Substitutions in a minibinder against an ABM domain-containing protein

The target was an ABM domain-containing protein from an unclassified Amoebophrya.

Target sequence, possibly one domain of the protein: MTSANNQAEQTVAIYVTVEIKTDRIDDFMEAMAFNTLESRKEPGCLRFDLLKSSEKENTYHFYEIYTNAAGLAAHRETPAYKKWAAFKESGGVVSQSVSKANGLLLQ

Starting minibinder: SEIRKEIEKIIKKLEKEYEDYKSNPGRSPEVRHGLKLIIFILEWLVKSGDYDNKEEIFLDIKNVYLSMPKEDEEVEEIFKDIEKVLKQ

Computed backbone of the complex, before any changes:
């Protein structure tokens, strides 16, 4: 039993932080509302939250949990993800960071 | 009741308020962002037809509303309309 097989079965959590250009926030909201609501319908998506930073202007977080790596991979093929990706390619994001984790105790 | 038609009436009220905020640079951008998000959520609900989830969707809308400054009686009344329709 290798760690690679265990990792394929592990719940994947992703915490994303983005800073959005001030004049692009309305477009961001449209793209991310779609991404959020549609992603929750994916069988491999356990959680998808859109969060607004209470500390920094124009800053938002996504908290995403997938059943396993295959669920995350499937998410990246969806129209929901691609709409978000297109917003990023249009230049709306000033900065982005991603933190990854595995679930231990989840609601 | 015809929940889709009720939601569409609410969307029209929200769009009117959104356009007012968008056209007046001195008005709160936080309210404008919240209105935009609520409009999209309701449009998504109508398009999907997934009304079994309407109470969960209301909680999302409530969170957005609570994130907005409370300075506009018209927006407050529209939020009450949303609550009535989605929690019935």
């Amino acid at each position: 039993m290798t760690s690679a097989n265990n990792q394929a079965e592990q719940t994947v959590a992703i915490y994303v932080t983005v800073e959005i250009k001030t004049d692009r926030i309305d477009d961001f909201m449209e793209a991310m509302a779609f991404n959020t609501l549609e992603s929750r319908k994916e069988p491999g998506c356990l959680r998808f939250d859109l969060l607004k930073s209470s500390e920094k202007e124009n800053t938002y977080h996504f908290y995403e949990i997938y059943t396993n790596a295959a669920g995350l991979a499937a998410h990246r093929e969806t129209p929901a993800y691609k709409k978000w990706a297109a917003f990023k390619e249009s230049g709306g994001v000033v900065s982005q960071s991603v933190s990854k984790a595995n679930g231990l105790l989840l609601q | 009741s015809e929940i889709r038609k009720e939601i569409e009436k609410i969307i029209k009220k929200l769009e009117k308020e959104y356009e007012d905020y968008k056209s007046n640079p001195g008005r709160s951008p936080e309210v404008r962002h919240g209105l935009k998000l609520i409009i999209f959520i309701l449009e998504w609900l109508v398009k999907s037809g997934d009304y079994d989830n309407k109470e969960e969707i209301f909680l999302d809308i409530k969170n957005v509303y609570l994130s907005m400054p409370k300075e506009d009686e018209e927006v407050e009344e529209i939020f009450k309309d949303i609550e009535k329709v989605l929690k019935q």

All structures were computed models of target and binder together, and all binding outcomes were predicted from them, not measured.

Step 1 applied p.Tyr18Trp/p.Leu37Ile to the starting binder, whose Tyr18 hydrogen-bonded to target Asp26 and whose Leu37 lay against target Met29 and Ala33. Predicted binding was much weaker, and the starting design remained the incumbent. Trp18 made no lasting contact, and Ile37 reached only Ala33. Either the missing hydrogen bond or the reduced nonpolar packing could have been responsible.

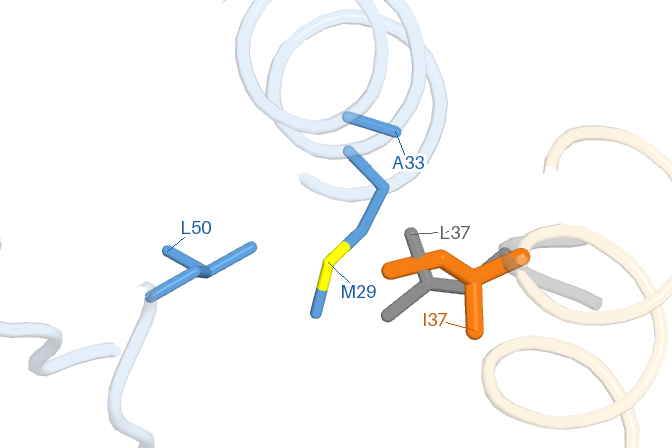
Binder p.Leu37Ile, with the old side chain in gray, the new one in orange and target Met29, Ala33 and Leu50 in blue. The close-ups each come from a single predicted structure, whose polar contacts are dashed; a bond that most other predictions lack is treated as absent in the text.

Step 2, p.Arg32Lys/p.Phe40Met, replaced an arginine salt-bridged to target Asp26 and a phenylalanine covering target Glu30, Ala33, Phe34 and Leu37. The variant was a better predicted binder and became the incumbent. Lys32 kept the bridge, while Met40 touched only target Glu30 and Ala33. Binder Tyr18 and Lys36 now packed against Asp26, and binder Ile41 against target Leu37. Removing the bulky ring may have let neighboring residues settle closer.

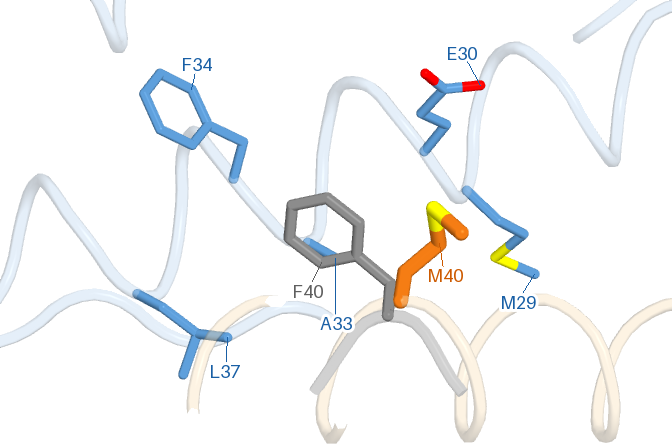
Binder p.Phe40Met beside target Met29, Glu30, Ala33, Phe34 and Leu37.

In step 3, p.Tyr18Asn/p.Glu30Phe changed the tyrosine bonded to target Asp26 and a glutamate that grazed target Lys52. By the model, this design was far less likely to bind. Phe30 rested on Lys52, but Asn18 seemed too short to reach Asp26, and packing on target Ala33 and Leu37 diminished.

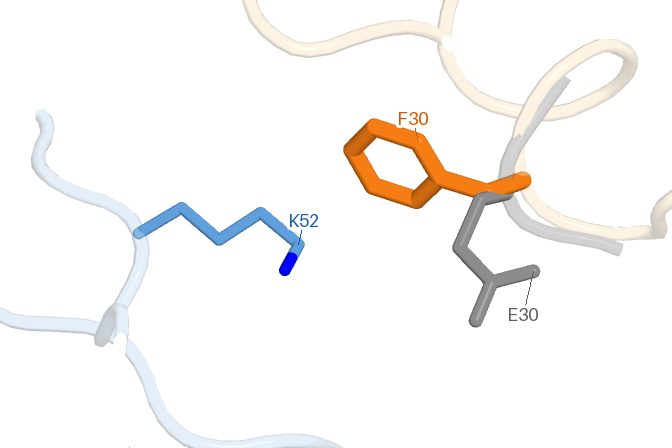
Binder p.Glu30Phe beside target Lys52.

Step 4 altered the same neighbors of target Asp26 and Lys52 with p.Tyr18Glu/p.Glu30Lys. Predicted binding was again much weaker. Glu18 had no stable partner, Lys30 only brushed target Lys52 and Glu57, and the same packing was lost. The shared losses suggested that removing the tyrosine mattered more than the chemistry at binder position 30.

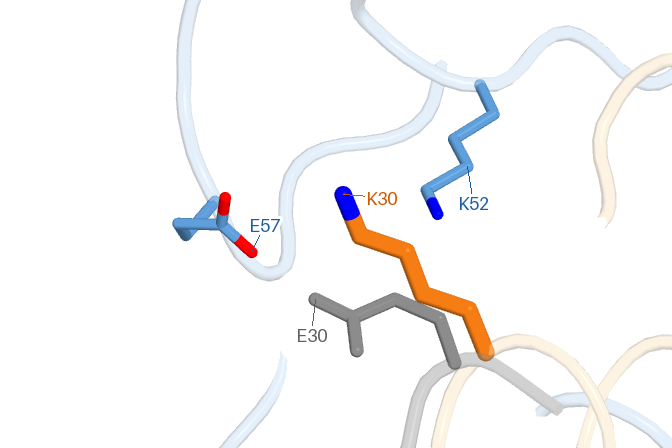
Binder p.Glu30Lys near target Lys52 and Glu57.

Step 5, p.Tyr18Gln/p.Leu37Phe, exchanged the tyrosine on target Asp26 and the leucine on target Met29 and Ala33. It gave a far poorer predicted binder. Phe37 kept both contacts and added target Leu50, but Gln18 did not hold Asp26, and binder Ile41 left target Leu37. The larger ring apparently either failed to offset these losses or contributed to them.

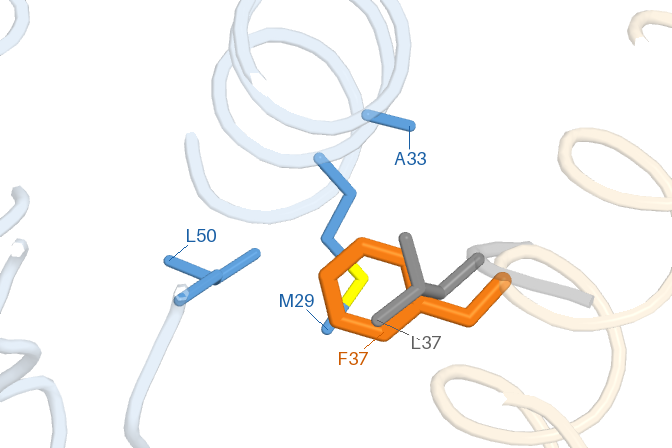
Binder p.Leu37Phe among target Met29, Ala33 and Leu50.

Step 6 introduced p.Lys36Leu/p.Ile57Val, where the lysine had lain against target Asp26 and the isoleucine had skimmed target Leu37. Predicted binding was weaker. Leu36 moved onto target Met29 and Glu30, and Val57 made no consistent contact. Although binder His33 gained a hydrogen bond to Asp26, Tyr18 lost its own, so a loosened hold on that aspartate was a plausible cause.

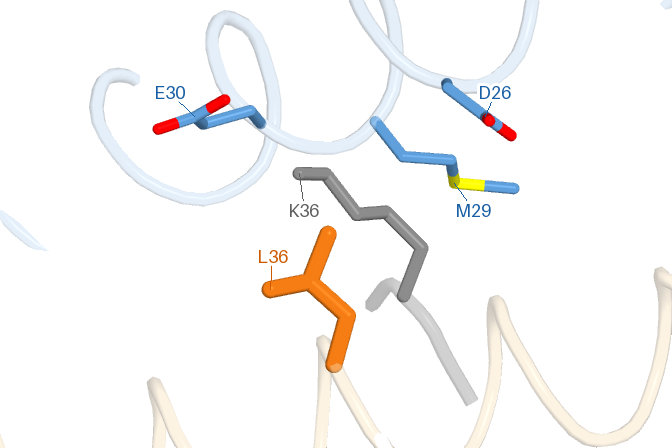
Binder p.Lys36Leu with target Asp26, Met29 and Glu30.

In step 7, p.Tyr18Pro/p.Lys36Leu replaced two residues touching target Asp26. The model rated the variant less likely to bind. Leu36 stayed against Asp26, but Pro18 was out of contact and the salt bridge from binder Lys32 disappeared. Proline cannot donate a hydrogen bond and may also have distorted the first helix.

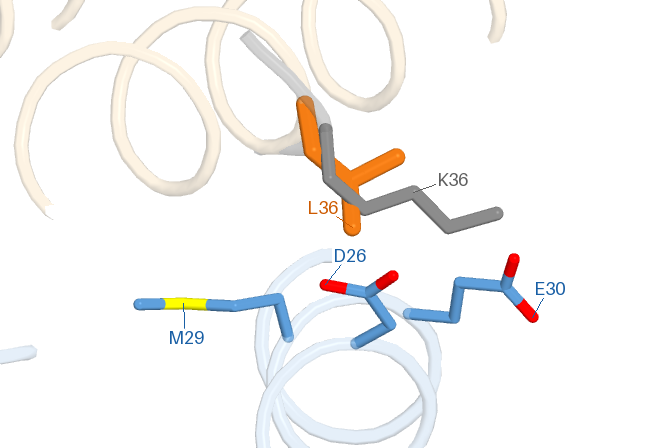
Binder p.Lys36Leu near target Asp26, Met29 and Glu30.

Step 8, p.Met40Ser/p.Ser67Asp, changed the methionine on target Glu30 and Ala33 and a serine just within reach of target Lys52. Predicted binding was stronger, making this the new incumbent. Ser40 only grazed the target, while Asp67 formed a salt bridge with Lys52. Binder His33 gained a hydrogen bond to target Asp26, and binder Trp44 reached target Phe34. The new charge pair, a closer fit around a small side chain, or both could have helped.

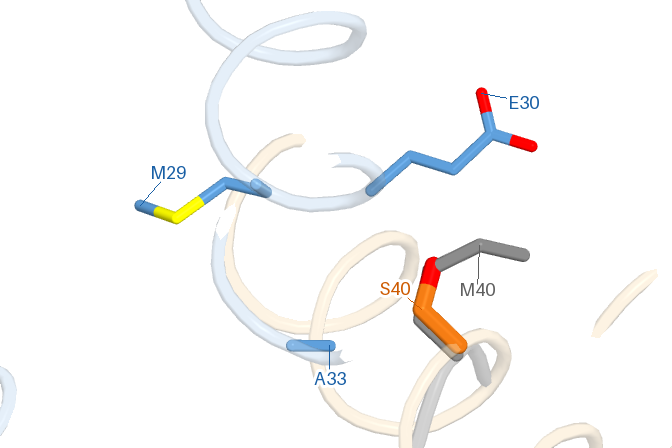
Binder p.Met40Ser facing target Met29, Glu30 and Ala33.

Step 9 tested p.Tyr18His/p.Ile41Val at residues contacting target Asp26 and Leu37, respectively. Predicted binding was essentially unchanged, and the incumbent stayed. His18 preserved the hydrogen bond and Val41 the packing, although binder His33 lost its bond to Asp26. Histidine, another ring bearing a donor, appeared able to stand in for tyrosine.

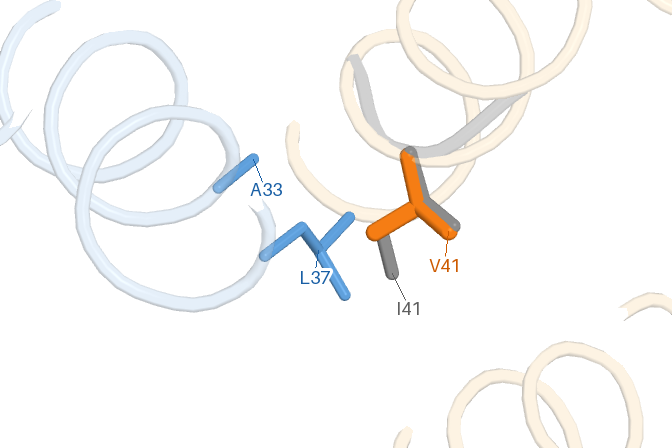
Binder p.Ile41Val beside target Ala33 and Leu37.

In step 10, p.Ser48Gln/p.Glu56Pro replaced residues that marginally touched target Lys41 and Arg40, respectively. The design was about as likely to bind, by the model. Gln48 hydrogen-bonded to Lys41, and Pro56 had no regular contact. A bond at the interface rim probably added little because water competes for such groups.

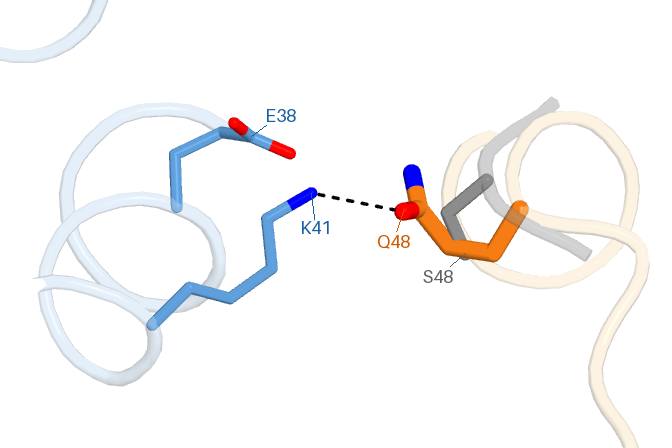
Binder p.Ser48Gln near target Glu38 and Lys41.

Step 11, p.Ile41Thr/p.Asp60Pro, altered the isoleucine on target Leu37 and an aspartate salt-bridged to target Arg40. The result was a poorer predicted binder. Thr41 still met the leucine, but Pro60 lost the bridge. That loss, helix strain from proline, or a polar group against leucine might each have contributed.

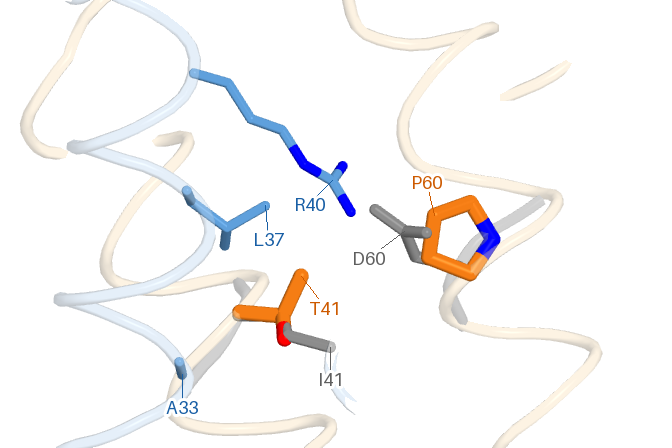
Binder p.Ile41Thr/p.Asp60Pro with target Ala33, Leu37 and Arg40.

Step 12 made p.Leu37Asp/p.Ile41Ser in the residues covering target Met29, Ala33 and Leu37. Predicted binding was far weaker, and the binder could not be placed reliably on the target. Burying a charge and a hydroxyl against this nonpolar patch was presumably too costly.

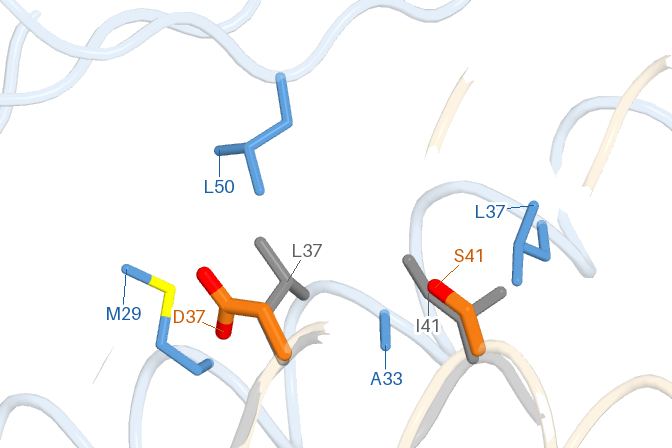
Binder p.Leu37Asp/p.Ile41Ser laid onto the incumbent's pose, with target Met29, Ala33, Leu37 and Leu50.

In step 13, p.Lys36Gln/p.Ile41Val exchanged side chains resting on target Asp26 and Leu37. This was a comparable predicted binder. Both replacements kept their contacts, suggesting that binder position 36 did not need a charge and that position 41 accepted a smaller nonpolar group.

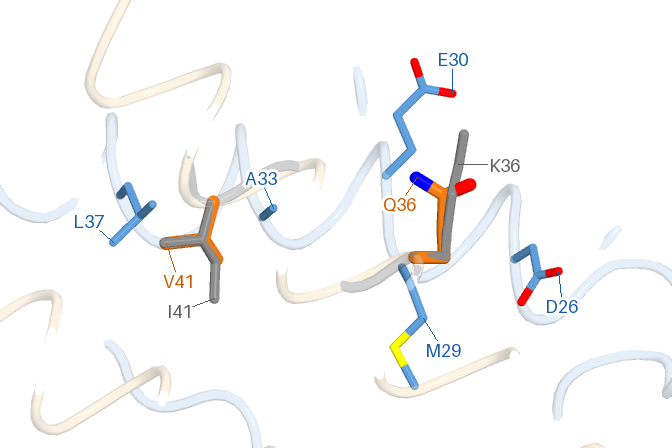
Binder p.Lys36Gln/p.Ile41Val along target Asp26, Met29, Glu30, Ala33 and Leu37.

Step 14, p.Glu30Leu/p.Lys32Arg, changed the glutamate bordering target Lys52 and the lysine paired with target Asp26. Predicted binding hardly moved. Leu30 remained peripheral, and Arg32 maintained the salt bridge, so either basic residue seemed to serve there.

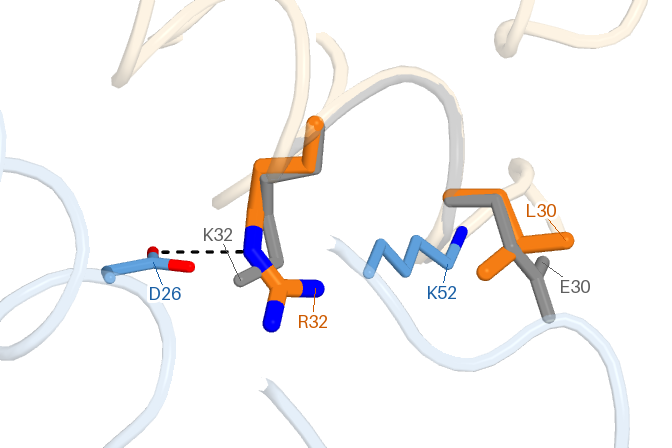
Binder p.Glu30Leu/p.Lys32Arg with target Asp26 and Lys52.

Step 15 applied p.Asp67Ser/p.Asp81Glu to the aspartate bridged to target Lys52 and another away from the interface. By the model, the likelihood of binding was similar. Neither new residue held the target, which implied that the Lys52 bridge was dispensable and that the gain in step 8 may have owed more to Ser40.

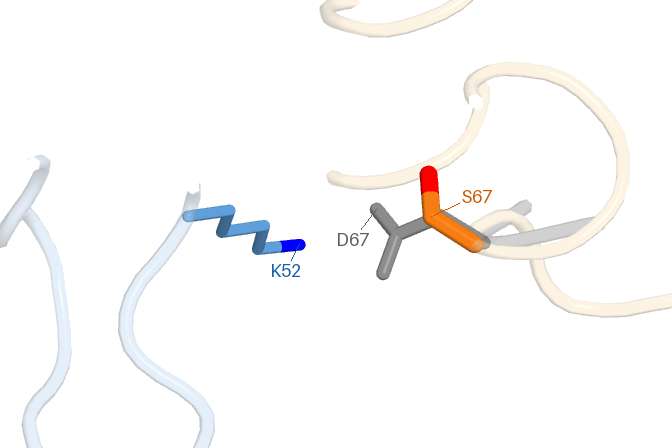
Binder p.Asp67Ser beside target Lys52.

Step 16 was p.Trp44Val/p.Asp67Val. The tryptophan had covered target Phe34, Leu37 and Lys41 and hydrogen-bonded to target Glu38, and the aspartate had paired with target Lys52. Predicted binding stayed about level. Val44 retained only Phe34 and Leu37, and Val67 lost Lys52. The nonpolar contacts were perhaps the useful part of the tryptophan's role.

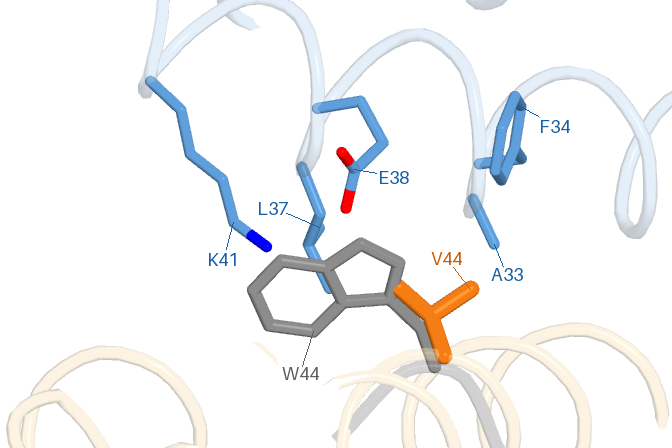
Binder p.Trp44Val facing target Ala33, Phe34, Leu37, Glu38 and Lys41.

In step 17, p.Glu56Gln/p.Asp67Ser neutralized a glutamate skirting target Arg40 and the partner of target Lys52. The variant roughly matched the incumbent as a predicted binder. Gln56 and Ser67 touched those residues only lightly, suggesting that neither charge was needed.

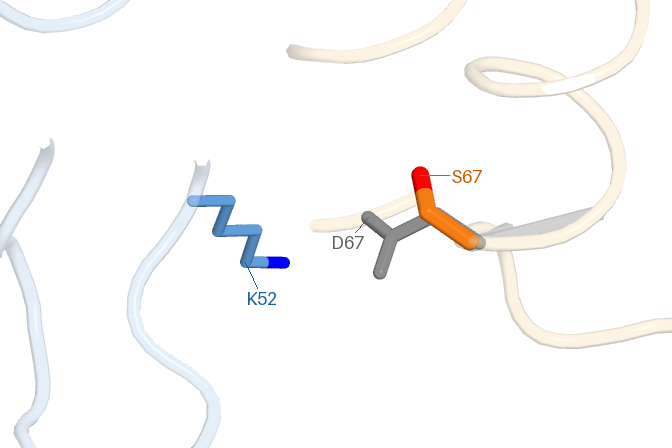
Binder p.Asp67Ser near target Lys52.

Step 18, p.Lys32Glu/p.Leu37Asp, replaced the lysine bridged to target Asp26 and the leucine on target Met29 and Ala33. The model found binding much less likely and yielded no dependable arrangement of the complex. Glu32 probably repelled Asp26, and Asp37, as in step 12, would have faced a nonpolar surface.

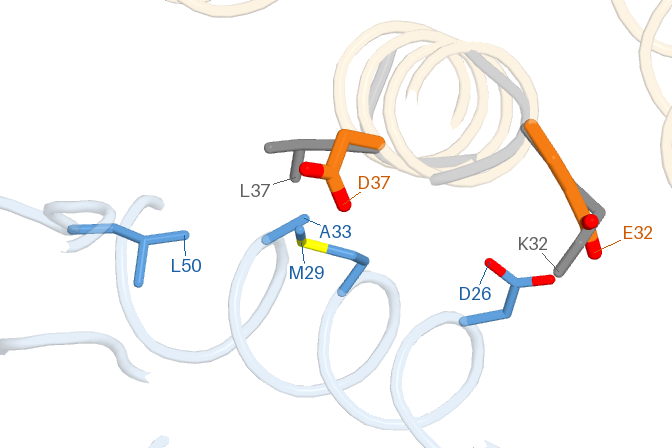
Binder p.Lys32Glu/p.Leu37Asp laid onto the incumbent's pose, with target Asp26, Met29, Ala33 and Leu50.

Step 19 introduced p.Lys32Arg/p.His33Lys at two partners of target Asp26, of which the histidine also lay against target Ile25. Predicted binding was much the same. Arg32 kept the salt bridge, and Lys33 kept the Ile25 contact without the hydrogen bond. That bond may have been minor, or offset by a new bridge from binder Glu30 to target Lys52.

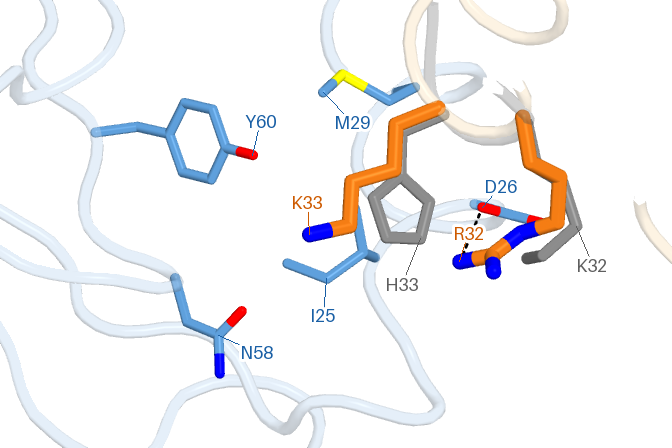
Binder p.Lys32Arg/p.His33Lys with target Ile25, Asp26, Met29, Asn58 and Tyr60.

The best design overall was the incumbent from step 8, carrying p.Arg32Lys/p.Phe40Ser/p.Ser67Asp relative to the start. It was a far better predicted binder than the starting design, with a confidently modeled interface.

Final sequence: SEIRKEIEKIIKKLEKEYEDYKSNPGRSPEVKHGLKLIISILEWLVKSGDYDNKEEIFLDIKNVYLDMPKEDEEVEEIFKDIEKVLKQ

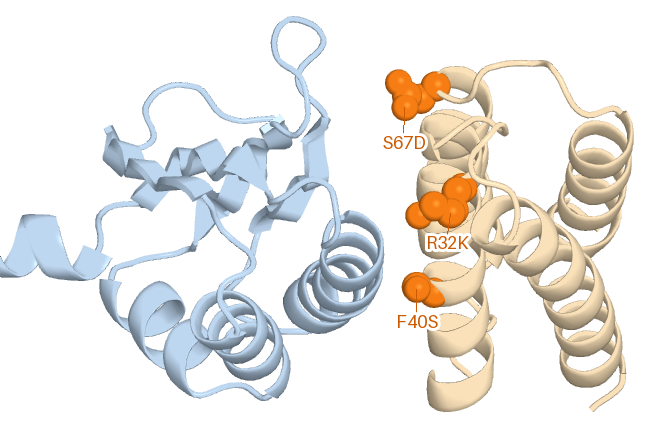
The final complex, with the target in pale blue, the binder in pale orange and side chains differing from the start as orange spheres.

The predictions favored a binder that surrounded target Asp26 with polar partners and covered the adjoining nonpolar patch, although paired substitutions left individual roles inferred. Around Asp26, they favored tyrosine or histidine at binder position 18 and lysine or arginine at 32, supported by histidine or lysine at 33 and lysine or glutamine at 36. Over target Met29, Ala33, Phe34 and Leu37, they favored leucine at binder position 37, isoleucine or valine at 41, and tryptophan or valine at 44. Both gains accompanied a smaller residue at binder position 40. The bridge from binder Asp60 to target Arg40 appeared worth keeping, whereas that from binder Asp67 to target Lys52 seemed optional. The predictions disfavored designs that lost the hydrogen bond from binder position 18, or that carried an acid at 32 or 37, leucine at 36, a polar residue at 41 or proline at 60.